# A nanobody against a Sel1 repeat protein

A surface that mixes hydrocarbon with carboxylates poses a double problem: a binder must cover the nonpolar patches while compensating any charged groups it strips of water. The target here, a Sel1 repeat family protein from Alphaproteobacteria, presented such a site, formed by helices and adjoining loops.

Target sequence: MAKLEVKYIEKHLKSADAGVADDQFRAGLLYSTGEGVPQDLVTAHKWFNLAAMNGIEEARENRAEISLDMSAQEIAKAQKLAREWIMGR

Starting nanobody: EVQLVESGGGLVQPGGSLRLSCAASGFSFSGLPPIGWVRRAPGKGEELVAYIIPLIGSTWYADSVKGRFTISADISKNTAYLQMNSLRVEDTAVYYCARLRLTDLTVEGVAYWGQGTLVTVSS

Backbone model:
Amino acid sequence: MAKLEVKYIEKHLKSADAGVADDQFRAGLLYSTGEGVPQDLVTAHKWFNLAAMNGIEEARENRAEISLDMSAQEIAKAQKLAREWIMGR
Amino acid sequence: EVQLVESGGGLVQPGGSLRLSCAASGFSFSGLPPIGWVRRAPGKGEELVAYIIPLIGSTWYADSVKGRFTISADISKNTAYLQMNSLRVEDTAVYYCARLRLTDLTVEGVAYWGQGTLVTVSS
């Protein structure tokens, strides 16, 4: 199996931004693992927050796991970004 | 309780094939943790052979097995597979199913280990 294609990544990130819960969860996975995008735990945490709010219960566990590698300041930033995403819709 | 149970190991001649299975319990592949295979050859350290992240379909293979091994997952059966083709004597090892941390896709990132299954490649 090959690494993820840029067009695949762009499609699913656009879908996540459109509010599709499964793709918000995929976005969290992409940024937490660094598969196809540079690892960014703040962005990953934001997407797992949004996925969890939209009913993806597994996102809560993934969020907790990556939080072990994040500072309190990074977690606060991720929470702020999630709130801003919700308010800007 | 997280458990990973391997099967499918055995004795095979060089050039042969084996398929390893890893049945997971205590968590669901729908939660989409990275699942991989680590091998330990006699007298050697641990080598991450392959991993898969089932939901996004991302796979990775060590150069030593690329083109010969294929990792896959069946989410509905909570089972991962390693198809090993064109086996060589140097592939002889105990193969462990592993669940990796999201943030560290290396041997050091293994959070849970299976019991291991022995693969012996010999004439």
């Amino acid at each position: 199996m090959a690494k993820l294609e840029v067009k695949y990544i762009e499609k699913h990130l656009k879908s996540a931004d459109a509010g599709v819960a499964d793709d918000q969860f995929r976005a969290g996975l992409l940024y937490s693992t660094g598969e196809g995008v540079p690892q960014d735990l703040v962005t990953a945490h934001k997407w797992f927050n949004l996925a969890a709010m939209n009913g993806i219960e597994e996102a809560r566990e993934n969020r907790a796991e990556i939080s072990l590698d994040m500072s309190a300041q990074e977690i606060a930033k991720a929470q702020k970004l999630a709130r801003e995403w919700i308010m800007g819709r | 309780e997280v458990q990973l149970v391997e099967s499918g190991g055995g004795l095979v001649q060089p050039g042969g094939s084996l398929r390893l299975s890893c049945a997971a319990s205590g968590f669901s592949f729908s939660g989409l943790p990275p699942i991989g295979w680590v091998r330990r050859a006699p007298g050697k350290g641990e080598e991450l052979v392959a991993y898969i992240i089932p939901l996004i379909g991302s796979t990775w293979y060590a150069d030593s097995v690329k083109g010969r091994f294929t990792i896959s997952a069946d989410i509905s059966k909570n089972t991962a597979y390693l198809q090993m083709n064109s086996l060589r004597v140097e592939d002889t090892a105990v193969y462990y199913c592993a669940r990796l941390r999201l943030t560290d896709l290396t041997v050091e990132g293994v959070a849970y280990w299976g019991q291991g299954t022995l693969v012996t490649v010999s004439s």

Numbering is sequential along each chain and follows no antibody scheme. All structures and effects on binding were computational predictions, not measurements. Each round was compared with the parent sequence, the best design up to that point.

## 1. L105V

Binder L105, in CDR3, rested against target E35. With L105V introduced, predicted affinity fell, and the parent sequence was kept. Valine only grazed E35, suggesting that the shorter side chain lacked the reach to cover this loop residue.

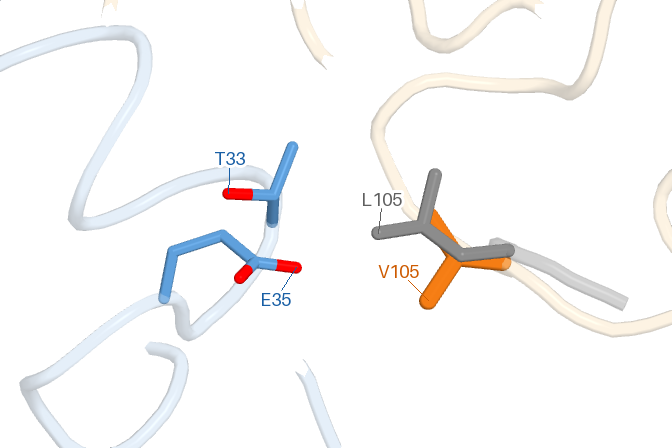
L105V beside target T33 and E35, with the old side chain gray, the new one orange and target residues blue. Each close-up shows one of several predicted models, with close polar atoms joined by dashes; some don't hold up in repeat predictions, and the text doesn't count them.

## 2. T103L+L105N

Binder T103 hydrogen-bonded to target D69 and, through its backbone, to Q39, while packing against L41, I66 and D69. Binder L105 covered target E35. With T103L+L105N, the binder was predicted to bind far less tightly, and the pair was dropped. No reliable pose emerged. Losing the threonine hydroxyl or the leucine's nonpolar surface could each have contributed.

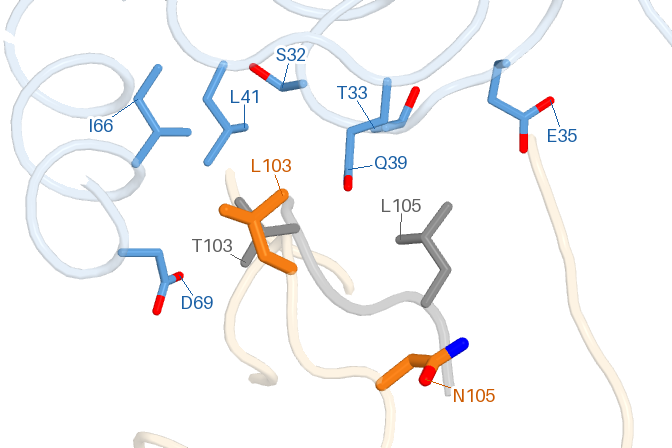
T103L+L105N among target residues including E35, Q39, L41, I66 and D69.

## 3. R101N

Binder R101, in CDR3, formed a salt bridge with target D69. Carrying R101N, the binder formed a weaker modelled interaction than the parent sequence, so arginine stayed. Asparagine lost the bridge and merely brushed target E65. The cost may have reflected a general loss of positive charge beside an acidic helix.

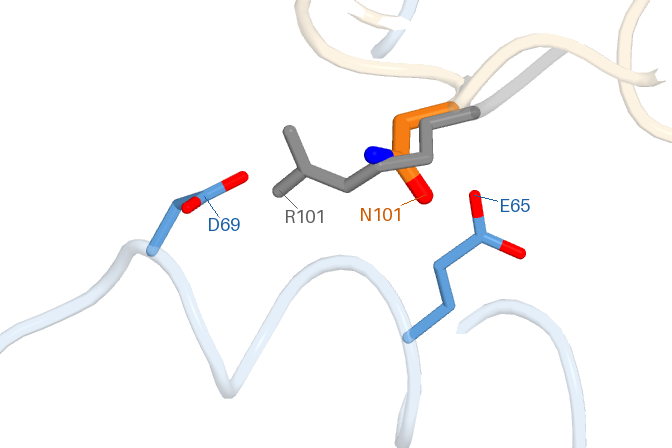
R101N with target E65 and D69.

## 4. L55Q+I56A

In CDR2, binder L55 lay against target F25, R26 and L29. Binder I56 also touched R26 and L29, and its backbone hydrogen-bonded to target Y8. The binder was modified through L55Q+I56A, and its computed affinity fell, so neither replacement was kept.

Glutamine scarcely reached R26, and alanine retained only the backbone bond. Reduced nonpolar packing was a plausible cause, though the two replacements were not separated.

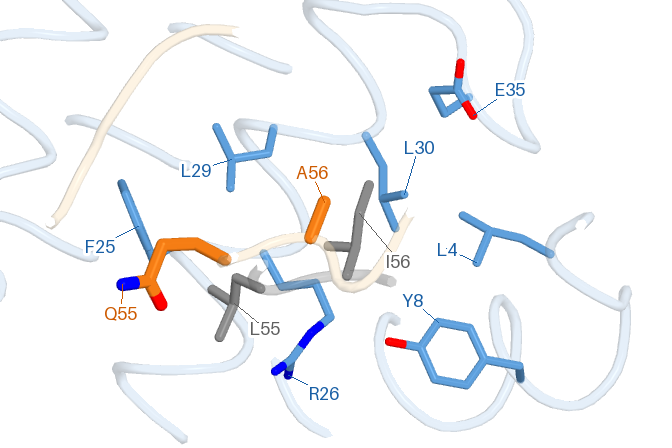
L55Q+I56A among target residues including Y8, F25, R26 and L29.

## 5. G31A

Binder G31, in CDR1, lightly touched target F25, E58 and N62. With G31A introduced, predicted affinity held roughly steady, and the parent sequence stood. Alanine packed against E58 and made a backbone hydrogen bond to N62, but these contacts apparently brought little net benefit.

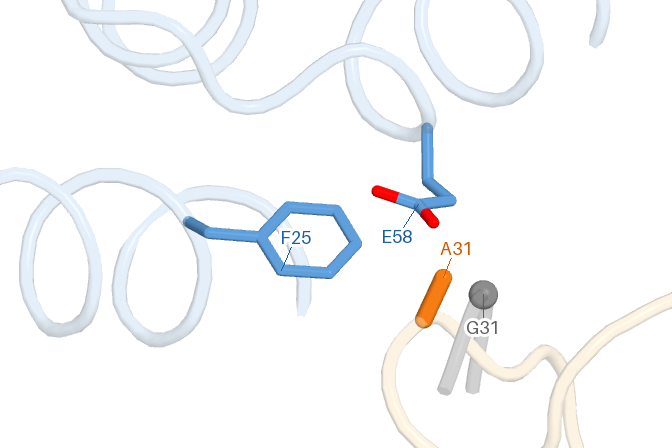
G31A with target F25 and E58.

## 6. I56S

Binder I56 combined a backbone bond to target Y8 with packing against R26 and L29. With I56S, the binder was expected to bind far less tightly, and isoleucine remained. The variant could not be placed with confidence. A small polar side chain was probably a poor cover for leucine and the hydrocarbon stem of arginine.

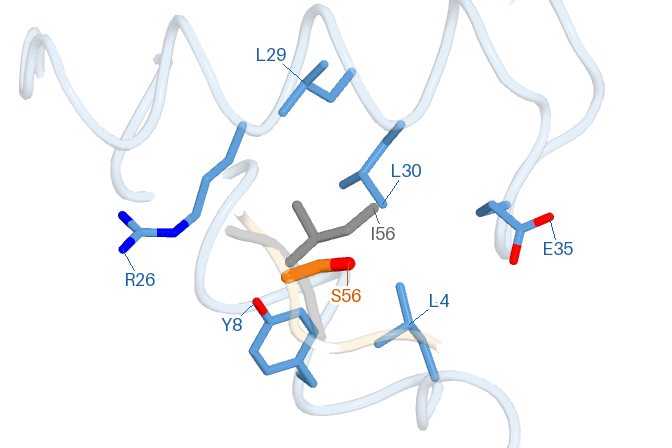
I56S laid onto the parent pose, near target Y8, R26, L29 and L30.

## 7. G57E

Binder G57, in CDR2, had no persistent target contact. Carrying G57E, the binder formed a stronger predicted interaction, and this variant became the parent sequence.

Glutamate only skimmed target L4 and Y8. Nearby, binder L55 gained a backbone hydrogen bond to target R26 and binder I56 reached target L30, while binder R101 lost its bridge to target D69. Replacing a flexible glycine may have settled CDR2 into a better-fitting shape.

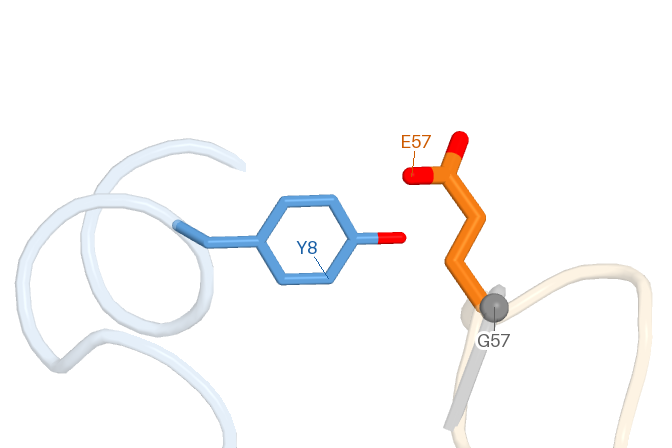
G57E beside target Y8.

## 8. P33A+E57G

Binder P33, in CDR1, made no lasting contact, and binder E57 skimmed target L4 and Y8. When the binder was modified through P33A+E57G, its computed affinity fell sharply, and the pair was discarded. The pose was uncertain. Restoring glycine undid the previous gain, and removing proline may have loosened a second loop, although its share was unknown.

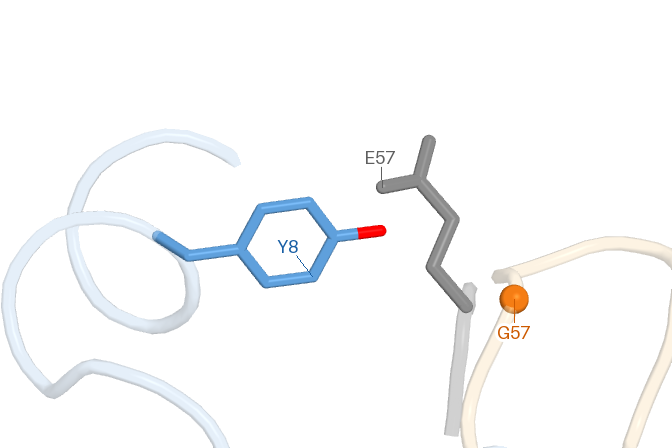
E57G, with the variant laid onto the parent pose, beside target Y8.

## 9. Y51L

Binder Y51, in CDR2, both hydrogen-bonded to target E35 and packed against it. With Y51L introduced, predicted affinity dropped steeply, so tyrosine was retained. No dependable pose was found. Leucine has neither the ring nor the hydroxyl, and presumably could not engage the carboxylate as tyrosine had.

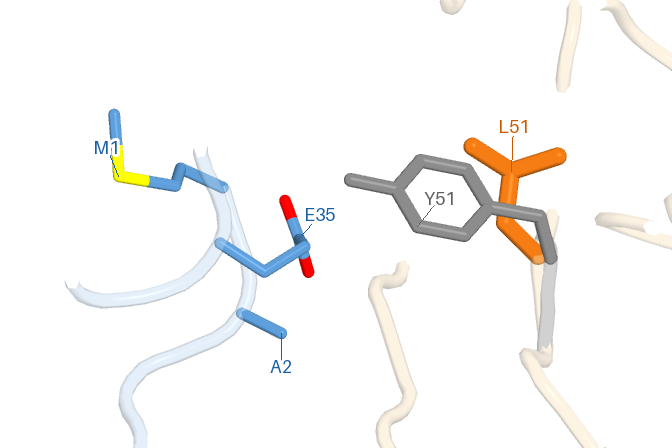
Y51L laid onto the parent pose, with target M1, A2 and E35.

## 10. I53H

Binder I53, in CDR2, sat against target T33 and E35. With I53H, the binder was predicted to bind much less tightly, and the replacement was rejected.

Histidine kept the T33 contact and hydrogen-bonded to E35, and CDR3 gained contacts. However, binder Y51 no longer packed against E35, and the CDR2 backbone bonds to target R26 and Y8 disappeared. The ring seemingly won its hydrogen bond at the expense of the surrounding loop's fit.

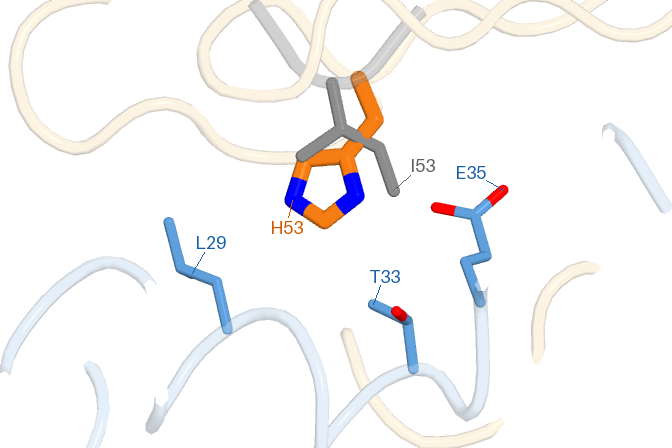
I53H with target L29, T33 and E35.

## 11. R101N

In the current parent sequence, binder R101 only brushed target E65. Carrying R101N, the binder again formed a weaker modelled interaction, and arginine stayed. Asparagine brushed E65 too, so direct contacts did not explain the loss. Longer-range attraction between arginine and the acidic helix would fit both rounds at this position.

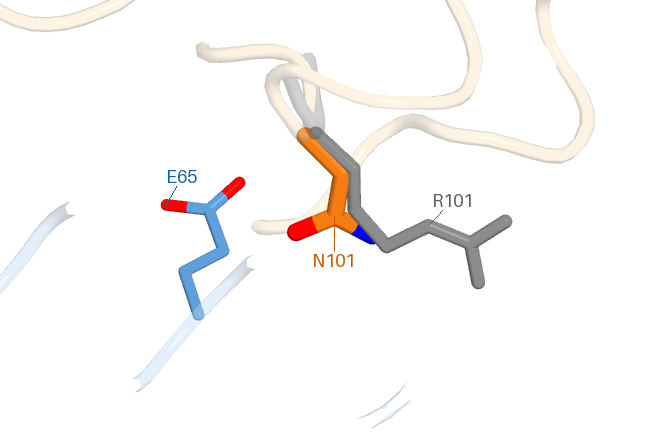
R101N beside target E65.

## 12. S58W

Binder S58, in CDR2, lay against target L4 and E35 and hydrogen-bonded to the latter. The binder was modified through S58W, and its computed affinity fell greatly, leaving the parent sequence unchanged.

Tryptophan touched target K3, L4 and E35 but lost the hydrogen bond, and binder Y51, I53 and I56 all ceased packing against E35. Its bulk probably pried open the cluster around that glutamate.

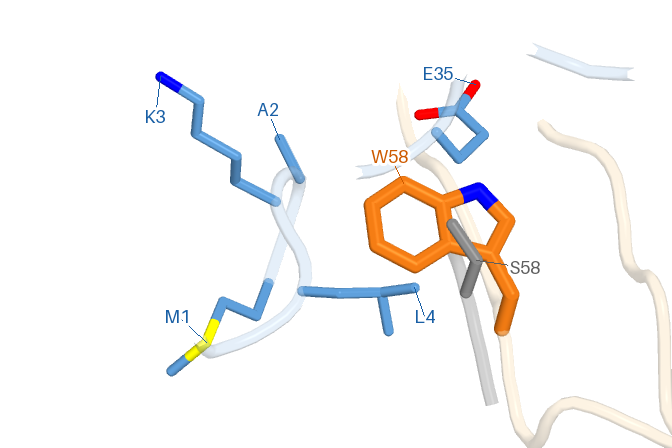
S58W with target M1, A2, K3, L4 and E35.

## 13. L102N

Binder L102, in CDR3, nestled among target T33, F48, N62, E65 and I66, with a backbone hydrogen bond to E65. With L102N introduced, predicted affinity fell, and leucine was kept.

Asparagine preserved the backbone bond and T33 contact and added hydrogen bonds to target S32 and N62. Binder R101 regained its salt bridge, while binder L105 left target E35. The polar gains apparently could not repay the lost hydrophobic packing against F48 and I66.

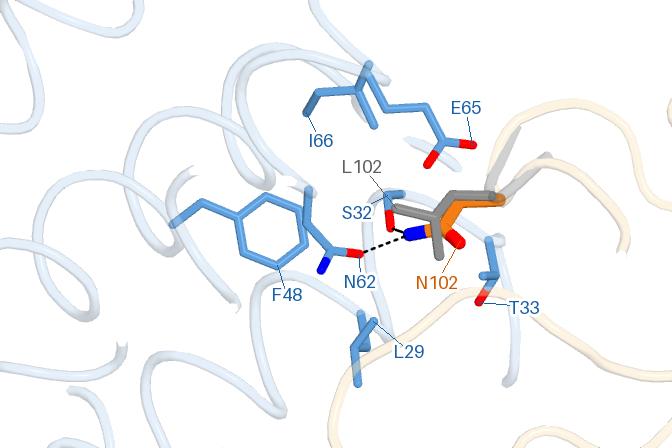
L102N among target residues including S32, T33, F48, N62 and I66.

## 14. G31M

Binder G31 now made a backbone hydrogen bond to target N62. With G31M, the binder was expected to bind about as tightly, and glycine remained. Methionine exchanged that bond for packing against target E58 and E61. Like the alanine result, this suggested a tolerant position where extra contact earned little.

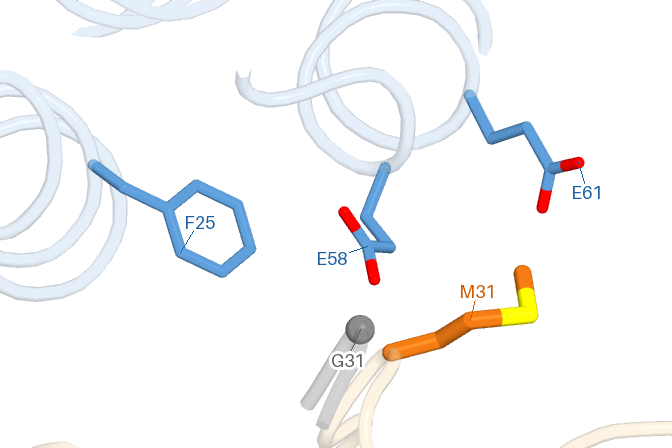
G31M with target F25, E58 and E61.

## 15. Y51Q+T103I

Binder Y51 engaged target E35, while binder T103 bonded to target Q39 and D69 and touched L41 and I66. Carrying Y51Q+T103I, the binder formed a weaker predicted interaction than the parent sequence, and both replacements were dropped.

Glutamine made no stable contact, and isoleucine only packed against D69. CDR1 gained contacts with target E58 and F48 as binder I53 and L55 lost some of theirs. The binder may have shifted after losing two polar anchors, but neither replacement could be blamed alone.

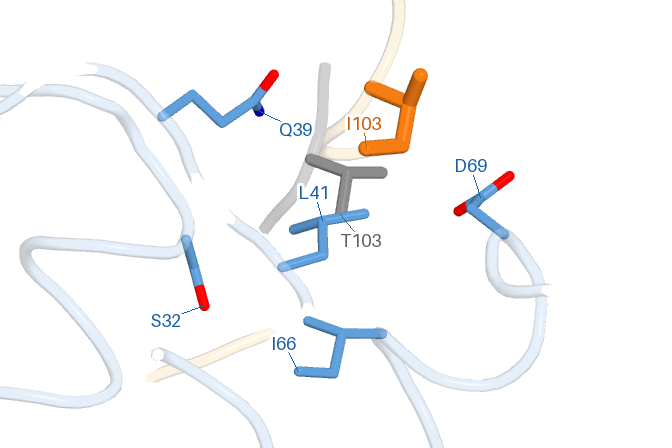
T103I with target S32, Q39, L41, I66 and D69.

## 16. L55A+T59L

In CDR2, binder L55 covered target F25, R26 and L29 and made a backbone bond to R26, while binder T59 grazed target A2. The binder was modified through L55A+T59L, and its computed affinity rose. Both replacements entered the parent sequence.

Alanine kept only the backbone bond, L59 still just grazed A2, and binder R101 recovered its bridge to target D69. Leucine's packing at position 55 thus seemed dispensable in this setting. The local contacts did not explain the gain, which could not be assigned to either replacement.

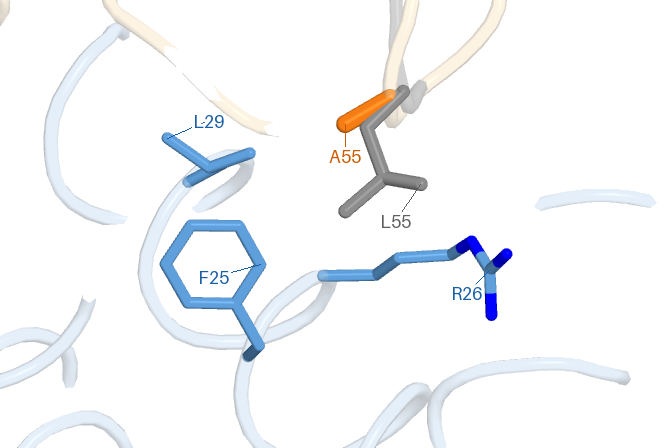
L55A with target F25, R26 and L29.

## 17. F29S

Binder F29, in CDR1, had no consistent contact with the target. With F29S introduced, predicted affinity rose, and the replacement was carried forward. Serine made no such contact either, but binder L102 gained packing against target L29. The effect was presumably indirect, perhaps through a change in loop shape.

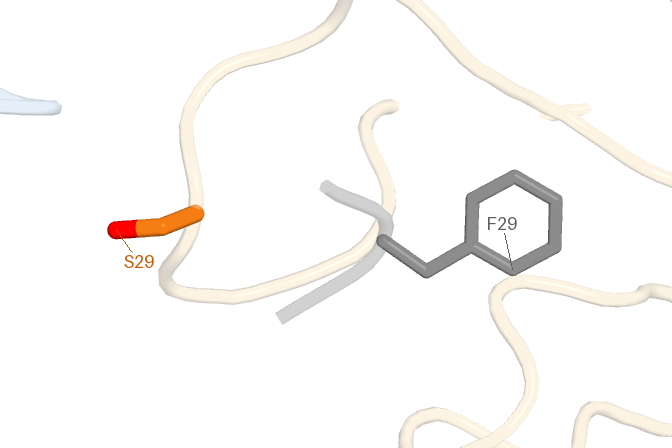
F29S with the old binder laid onto the new pose and no target residue near enough to draw.

## What the target asked of a binder

The best design carried F29S+L55A+G57E+T59L. It had a confidently modelled interface and was predicted to bind far better than the starting nanobody.

Final sequence: EVQLVESGGGLVQPGGSLRLSCAASGFSSSGLPPIGWVRRAPGKGEELVAYIIPAIESLWYADSVKGRFTISADISKNTAYLQMNSLRVEDTAVYYCARLRLTDLTVEGVAYWGQGTLVTVSS

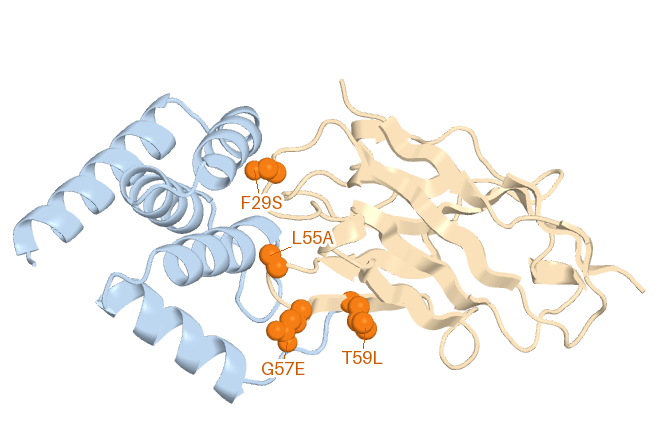
The final complex, with the target pale blue, the binder pale orange and side chains that differ from the start as orange spheres.

The predictions favored a close-fitting cluster around target E35, with hydroxyl donors at binder Y51 and S58 and aliphatic side chains at I53, I56 and L105. Binder I56 also covered target R26, L29 and L30, while the backbone at binder positions 55 and 56 bonded to target R26 and Y8.

In CDR3, they favored leucine at 102 against target F48 and I66, and arginine at 101 near the acidic helix, although binder R99 supplied the final salt bridge, to target E65. Threonine at 103 appeared suited to target Q39 and D69, but was never replaced alone.

The predictions argued against crowding the E35 cluster, removing its donors, shortening its nonpolar side chains, or trading hydrophobic packing for extra hydrogen bonds. Enlarging binder position 31 made little difference. The predicted gains came from keeping the main anchors and changing the loop residues around them.